The target is a bacterial cyclophilin-like fold protein, and the binder is a 93-residue minibinder.

Target sequence: MKIKITAGGRTLTATLEDNPTSRALMEKLPLTLPMMDLYGREMCYHFAEPLPTGMLTSKGYAVGDLAYWPPRHSLVILYRQNGEHFERQHMGHIDSGVGLFEGIGDTEVLFETAE
Starting binder sequence: QRIRLDAAGRRALRNARNLVRELERGGRKATAEDAASFRRNLARIYRFFAENGAAREAEEVGYFLERMLYNEYPVAALRSTVEALERRVERPQ

This is the structural model for those sequences.
């Protein structure tokens, strides 16, 4: 499954894996989400209600990963490596250009299906 | 704009920064006691933000504090959090 992610006037593509969380996100698109730029490492949005999850992982993440952190219903874009391991649903990966988020600050992020 | 911490909050931030410096210079991992100390200092700062209307800053610190309950404490994660706090507050003279 492919999506487009637009922030700061630039559009990136991401490839989502087929799992319950990614499917739930796809059903909600298009979404414009007010995302917080947290501690120089991730963009984060907390859904009001939890998304369904499949198999969670605590293994290390790659820069560019999209994930869902269940405790706060958080969709996250992991744009910088800091060595953290946290239990999450891996959702997919931004194909290229995730570095646009470095220094971007809190901003709206548009998520759309890509055909 | 930058937030002025009270004296206790400034001390807590200095303690958190000093721990990061010690871990980096020593090339070592945080122990459970180091992590507990870091969390106590951040909790003090969290309370200040929450009590003084700094909701966005409180959310960021609170999110990291909650994330720490589930994670190992790599020094880079601790450093990133301290740096984020330092960008939100006035530096002492």
């Amino acid at each position: 499954m492919k999506i487009k992610i637009t922030a700061g006037g630039r559009t990136l593509t991401a490839t989502l894996e087929d799992n319950p969380t990614s499917r739930a996100l796809m059903e909600k698109l298009p979404l414009t989400l007010p995302m917080m730029d947290l501690y120089g490492r991730e963009m984060c949005y907390h859904f009001a209600e939890p998304l369904p999850t499949g198999m969670l992982t605590s293994k290390g993440y790659a820069v560019g990963d999209l994930a869902y952190w269940p405790p706060r219903h958080s969709l996250v874009i992991l744009y910088r490596q800091n060595g953290e391991h946290f239990e999450r649903q891996h959702m997919g990966h931004i194909d290229s250009g995730v570095g646009l988020f470095e220094g971007i600050g809190d901003t709206e992020v548009l998520f759309e299906t890509a055909e | 704009q930058r937030i002025r911490l009270d004296a206790a909050g400034r001390r807590a931030l200095r303690n958190a920064r000093n721990l990061v410096r010690e871990l980096e210079r020593g090339g070592r991992k945080a122990t459970a006691e180091d992590a507990a100390s870091f969390r106590r200092n951040l909790a003090r700062i969290y309370r200040f933000f929450a009590e003084n209307g700094a909701a966005r800053e409180a959310e960021e610190v609170g999110y990291f504090l909650e994330r720490m309950l589930y994670n190992e404490y790599p020094v880079a994660a601790l450093r990133s959090t301290v740096e984020a706090l330092e960008r939100r507050v006035e530096r002492p003279q």

Every structure and every outcome below was computed, with predicted interface quality standing in for measured affinity, so whether any of these designs really binds is unknown.

The first design carried two replacements on the binder's helix 3, Y63H and Y70E. Y63 had packed on a wide patch of the target (L38, Y39, E42, C44, H46, W69 and R72) and hydrogen-bonded to E42, while Y70 had packed on W69 and P71. The paired change was predicted to help binding, and it became the running best. H63 packed on only L38, Y39 and W69 but hydrogen-bonded to both Y39 and E42; E70 hydrogen-bonded to W69 and to the backbone of E87. A likely reason is that polar contacts made up for the lost aromatic packing, though the two replacements were not separated.

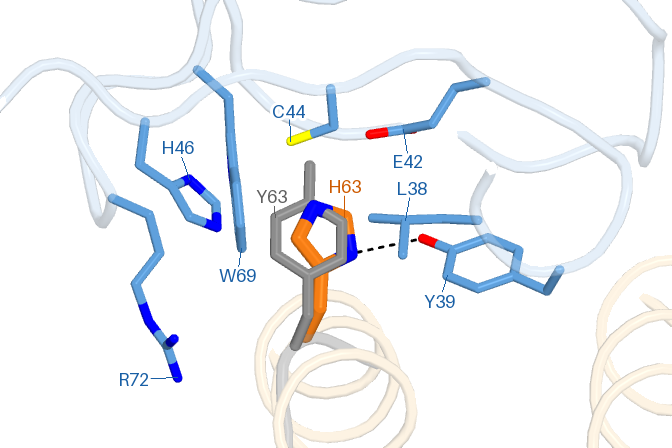
Y63H near target residues L38, Y39, E42, C44, H46, W69 and R72, with the old side chain in gray, the new one in orange and the target in blue. These views use one predicted model apiece and draw its polar contacts as dashes; a bond that most other predictions lack is treated as absent in the text.

The second design combined E70L with A77R. E70 had just gained its bonds to W69 and the E87 backbone; A77, on helix 4, packed on N82 and shared a backbone-to-backbone hydrogen bond with it. The predicted change in binding was a large decrease, so the running best stayed. R77 did form a salt bridge with the target's E84, but L70 had no steady contact. Leucine perhaps suits this spot poorly because it puts a nonpolar side chain where a charged one had been.

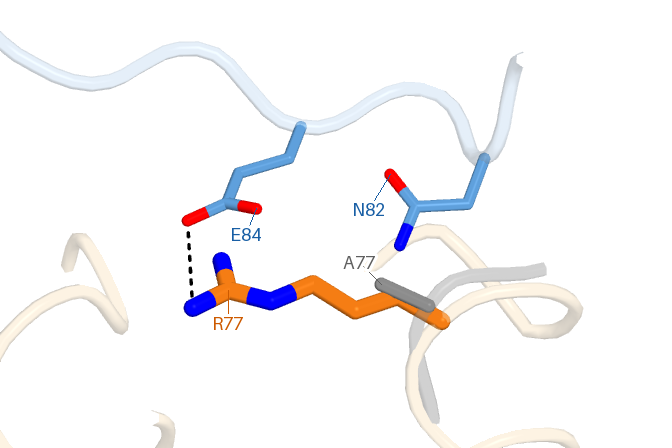
A77R near target residues N82 and E84.

The third design made three replacements on helix 3: E60A, E66I and E70D. E60 packed on L38 and Y39 and hydrogen-bonded to the backbone of Y39, E66 packed on W69 and formed a salt bridge with R72, and E70 kept its bonds as before. With all three in place, the complex was predicted to be much weaker, and the design was dropped. A60 only grazed L38 and Y39, I66 packed on W69 and R72 without the salt bridge, and D70 touched nothing steadily. Alanine is probably too short to replace what E60 did, but the blame can't be divided among the three.

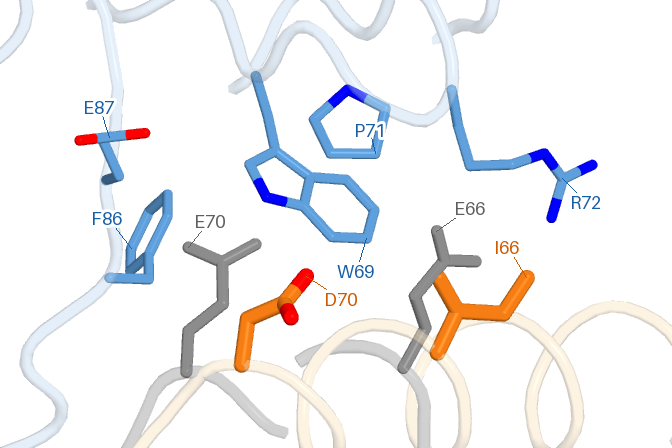
E66I and E70D near target residues W69, P71, R72, F86 and E87.

The fourth design changed the start of helix 4 with A76P and A77D, two positions that both packed on N82. The pair was predicted to hurt binding badly, and the running best was kept. P76 lost its steady contact. D77 hydrogen-bonded to N82 but lay close to E84, where two negative charges would be expected to repel. Elsewhere, the side chain of E60 let go of the Y39 backbone, and P74 and A84 lost their packing on G83 and Y39.

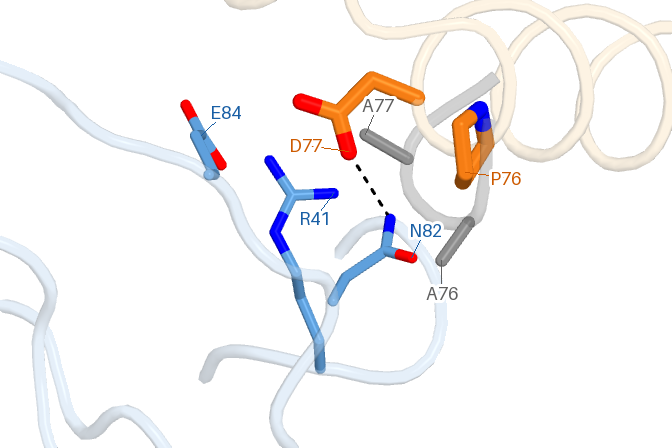
A76P and A77D near target residues R41, N82 and E84.

The fifth design paired A50R, on helix 2 and away from the target, with S80D on helix 4, where the serine had only brushed Y39 and N82. Predicted binding increased, and both replacements were carried forward. R50 still touched nothing on the target, while D80 formed a salt bridge with the target's R80 and a hydrogen bond to N82. Pairing opposite charges is the natural explanation, although A50R was never tested apart from it.

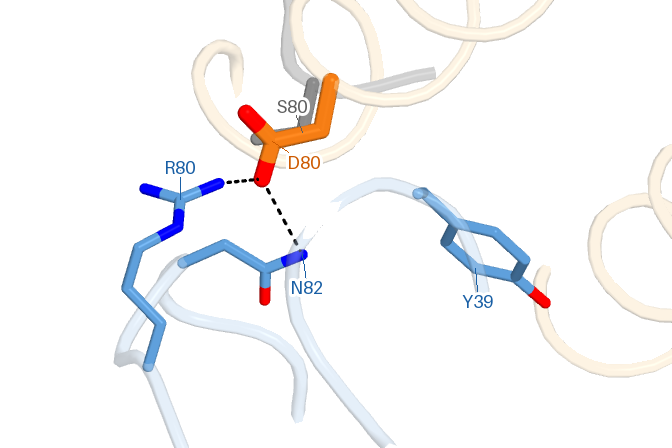
S80D near target residues Y39, R80 and N82.

The sixth design brought together N15S, T81I and A84S. N15, on helix 1, had no contact with the target; on helix 4, T81 barely reached Y39 and A84 packed on it. The complex was predicted to be tighter, and this design became the running best. I81 now packed on Y39, S84 still did, and S15 remained out of contact. The larger, nonpolar isoleucine probably covers the tyrosine better than threonine did, even though H63 lost its hydrogen bond to Y39.

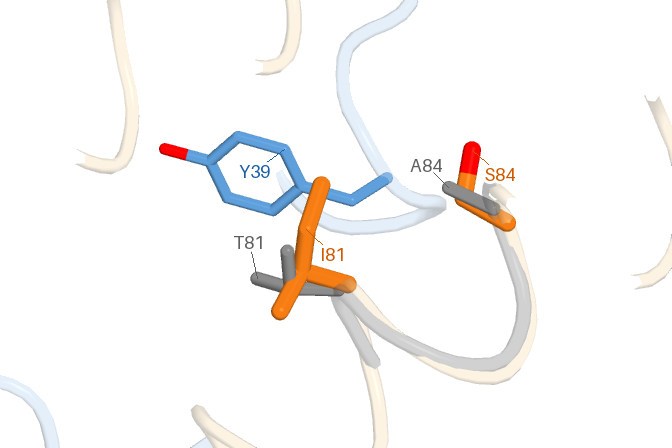
T81I and A84S near target residue Y39.

The seventh design held G9S, N71A and E72P. G9 made no contact, N71 packed on H85 and hydrogen-bonded to its backbone, and E72, beside it in the loop, touched nothing. Together these replacements were predicted to be about neutral for binding, so the running best did not change. A71 lost both contacts, while P72 packed on H85, which may have offset part of the loss. E70 also lost its two hydrogen bonds in this model, with no clear penalty.

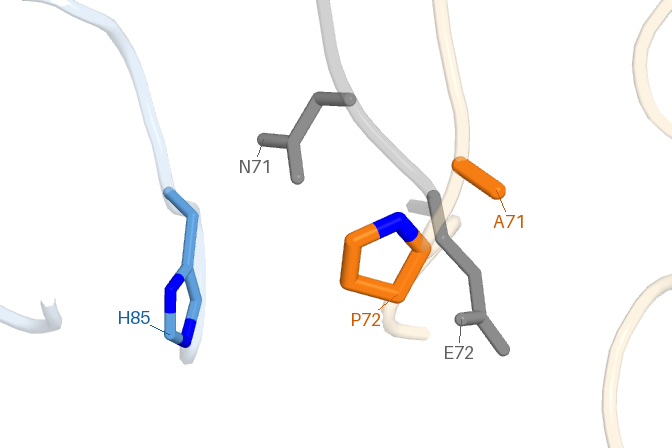
N71A and E72P near target residue H85, with the old binder laid onto the new pose.

The eighth design placed E60W and H63V on helix 3. E60 packed on L38 and Y39 and held the Y39 backbone; H63 packed on L38, Y39 and W69 and hydrogen-bonded to E42. Predicted binding fell sharply, and the design was set aside. W60 still packed on L38 and Y39, and V63 packed on L38, W69 and R72. Valine's side chain cannot hydrogen-bond to E42, which may be part of the cost, but R56, R67 and E70 each lost a polar contact too.

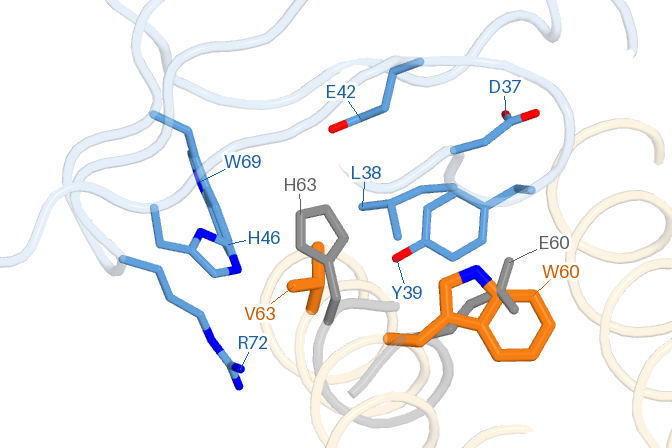
E60W and H63V near target residues D37, L38, Y39, E42, H46, W69 and R72.

The ninth design joined R56L to E60Y. R56 packed on M36, hydrogen-bonded to the backbone of D37 and formed a salt bridge with D106, while E60 had the contacts just described. The complex was predicted to be far weaker, leaving the running best in place. L56 barely met M36, and Y60 packed on L38 and Y39 without the bond to the Y39 backbone. Leucine has no charge to offer D106; the binder's R88 reached that residue instead, but this did not rescue the prediction.

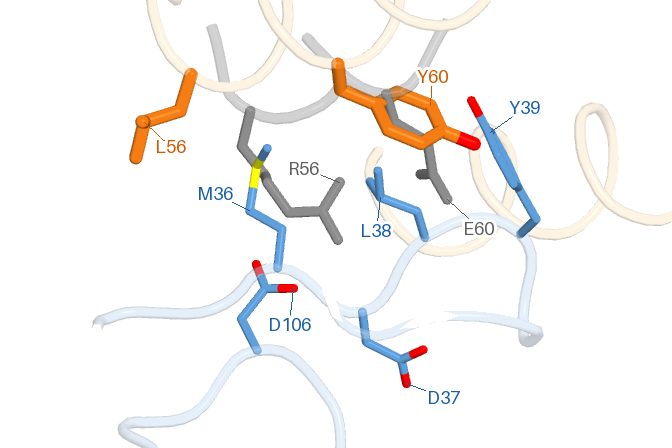
R56L and E60Y near target residues M36, D37, L38, Y39 and D106.

The tenth design combined E60F with R67I. R67 formed salt bridges with E42 and E84 and packed on W69 and F86, despite lying near the like-charged R41. This pair was predicted to hurt binding severely, and it was not kept. The model gave no trustworthy placement for either new side chain, so no new contacts can be read. What can be said is that isoleucine removes a positive charge that had paired with two acidic residues.

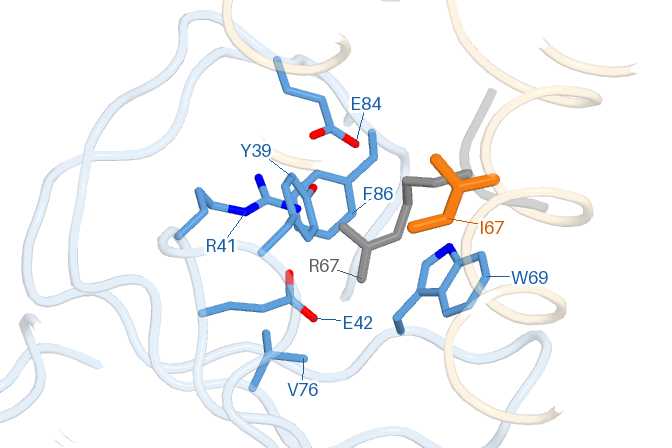
R67I near target residues Y39, R41, E42, W69, V76, E84 and F86.

The eleventh design used R56Y and E70L, replacing the arginine that held M36, D37 and D106 and the glutamate bonded to W69 and the E87 backbone. A large drop in binding was predicted, and the running best stood. Y56 still packed on M36, and L70 only skimmed W69 and P71. Tyrosine seems able to keep the packing at position 56 but not the charge pairing, though E70L may account for some of the loss.

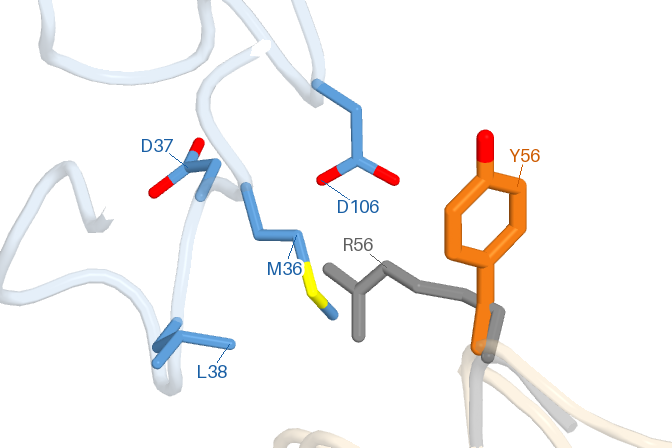
R56Y near target residues M36, D37, L38 and D106.

The twelfth design carried E59D and E60I. E59 packed on M36, hydrogen-bonded to H46 and formed a salt bridge with R72; E60 packed on L38 and Y39 and held the Y39 backbone. With both replacements, the complex was predicted to be much weaker, and neither was carried forward. D59 had no steady contact, and I60 packed on Y39 alone. Aspartate keeps the charge but is shorter, so it may simply not reach.

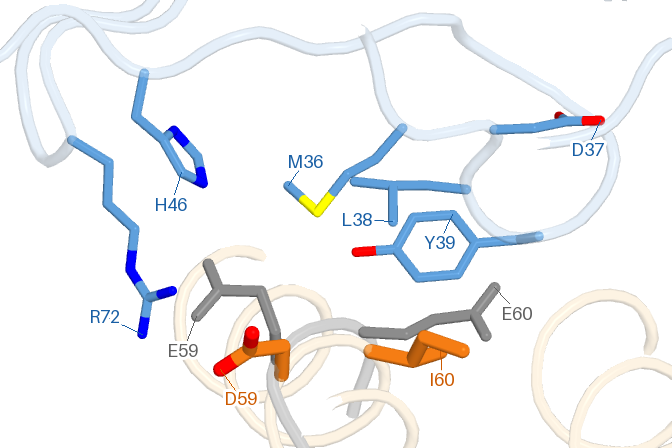
E59D and E60I near target residues M36, D37, L38, Y39, H46 and R72.

The thirteenth design made E66S, R67Q and I81T. E66 paired with R72, R67 paired with E42 and E84, and I81 packed on Y39. The combination was predicted to be strongly harmful, so the running best was unchanged. None of the three new side chains could be placed reliably. Serine and glutamine are both uncharged, so losing the salt bridges is a plausible cause, but the model cannot show it.

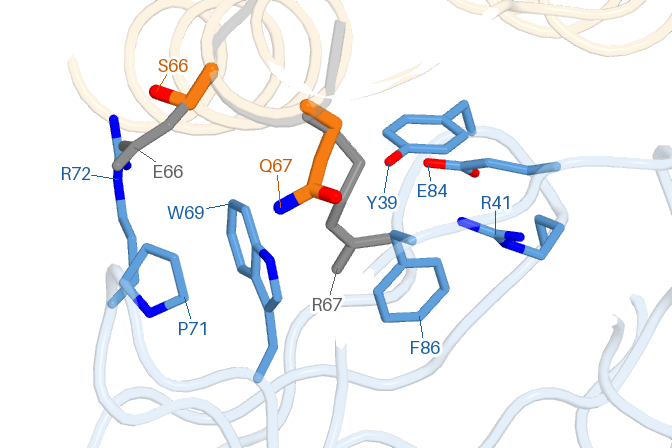
E66S and R67Q near target residues Y39, R41, W69, P71, R72, E84 and F86, with the variant laid onto the earlier design's pose.

The fourteenth design set G9S, again away from the target, beside E70D, at the glutamate bonded to W69 and the E87 backbone. Predicted binding was essentially unchanged, and the running best was retained. D70 made no steady contact, R56 lost its packing on M36, and R67 gained packing on E84. Aspartate is shorter but still charged, which may be why it was tolerated here when leucine, in other combinations, was not.

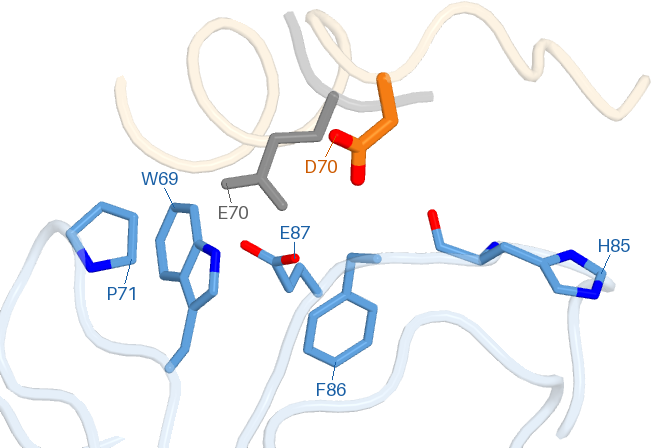
E70D near target residues W69, P71, H85, F86 and E87.

The fifteenth design combined E66Y, R67I and A77Y. E66 and R67 supplied the salt bridges to R72 and to E42 and E84, while A77 now only brushed N82. The complex was predicted to be far weaker, and the design went no further. Again, no reliable position emerged for the new side chains. Two charged residues had been exchanged for uncharged ones, which fits the drop without proving its cause.

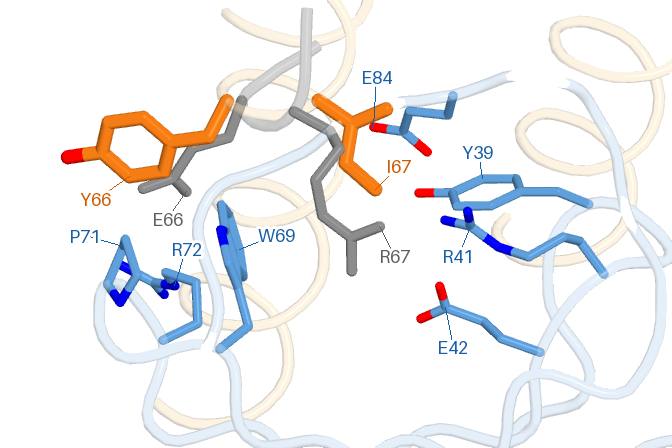
E66Y and R67I near target residues Y39, R41, E42, W69, P71, R72 and E84.

The sixteenth design paired R56L with E66Y, altering the arginine at M36, D37 and D106 and the glutamate at W69 and R72. It was predicted to hurt binding, and the running best remained. L56 barely touched D106. Y66 packed on W69 and P71, but an uncharged tyrosine cannot replace the salt bridge to R72.

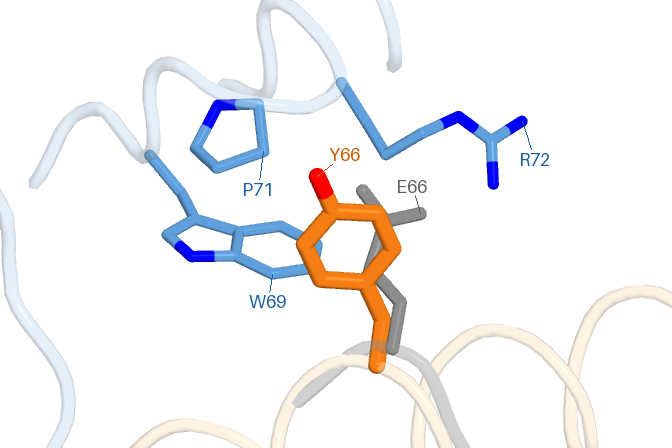
E66Y near target residues W69, P71 and R72.

The seventeenth design made R56Y, R67K and D80N. R56 and R67 had their usual salt bridges, and D80 paired with the target's R80, hydrogen-bonded to N82 and packed on Y39. Predicted binding dropped by a wide margin, and the running best was left as it was. Y56 packed on M36 and D106. K67 kept a salt bridge with E84 and gained a hydrogen bond to Y39, but lost its pairing with E42. N80 barely touched Y39 and N82, perhaps because asparagine has no charge to pair with R80.

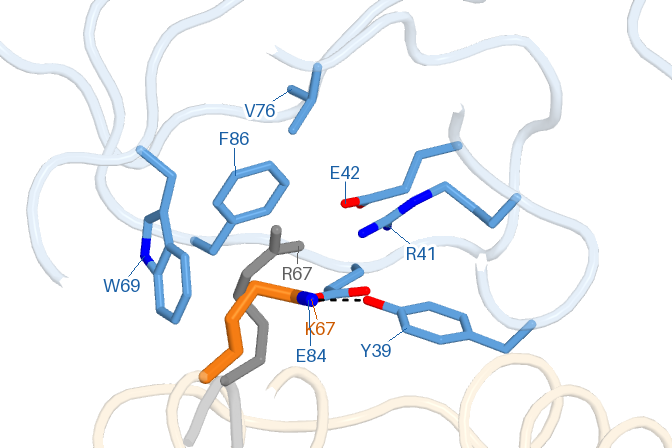
R67K near target residues Y39, R41, E42, W69, V76, E84 and F86.

The overall best was therefore the sixth design, which joined N15S, T81I and A84S to the earlier Y63H, Y70E, A50R and S80D. It was predicted to be far better than the starting binder.

Final binder sequence: QRIRLDAAGRRALRSARNLVRELERGGRKATAEDAASFRRNLARIYRFFRENGAAREAEEVGHFLERMLENEYPVAALRDIVESLERRVERPQ

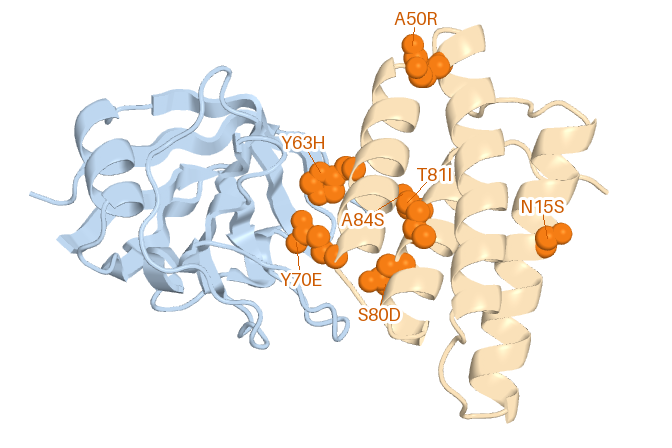
The whole final complex, with the target in pale blue, the binder in pale orange and the side chains that differ from the start as orange spheres.

Taken together, the predictions favor a binder whose helix 3 presents a charged and polar face matched to this target. Position 56 favors arginine, for M36, D37 and D106; leucine and tyrosine both came with losses. Position 59 favors glutamate, long enough for H46 and R72. Position 60 also favors glutamate: alanine, tryptophan, tyrosine, phenylalanine and isoleucine all appeared in much weaker designs. Position 63 favors histidine, which can hydrogen-bond to E42. Glutamate at 66 and arginine at 67 supply salt bridges to R72 and to E42 and E84, and even lysine at 67 came with a large loss. Position 70 seems to want an acidic side chain rather than leucine, but its exact contacts look less critical, since aspartate was about neutral.

On helix 4, the predictions favor aspartate at 80, facing the target's R80, and a nonpolar isoleucine at 81 against Y39. Position 77 is best left as a small alanine, since arginine, aspartate and tyrosine all came in much weaker designs. The loop at 71 and 72 appears more forgiving. The main things to avoid are uncharged replacements at the salt-bridging positions and negative charge beside E84. Because every design changed at least two residues, these are leanings for single positions, not proof.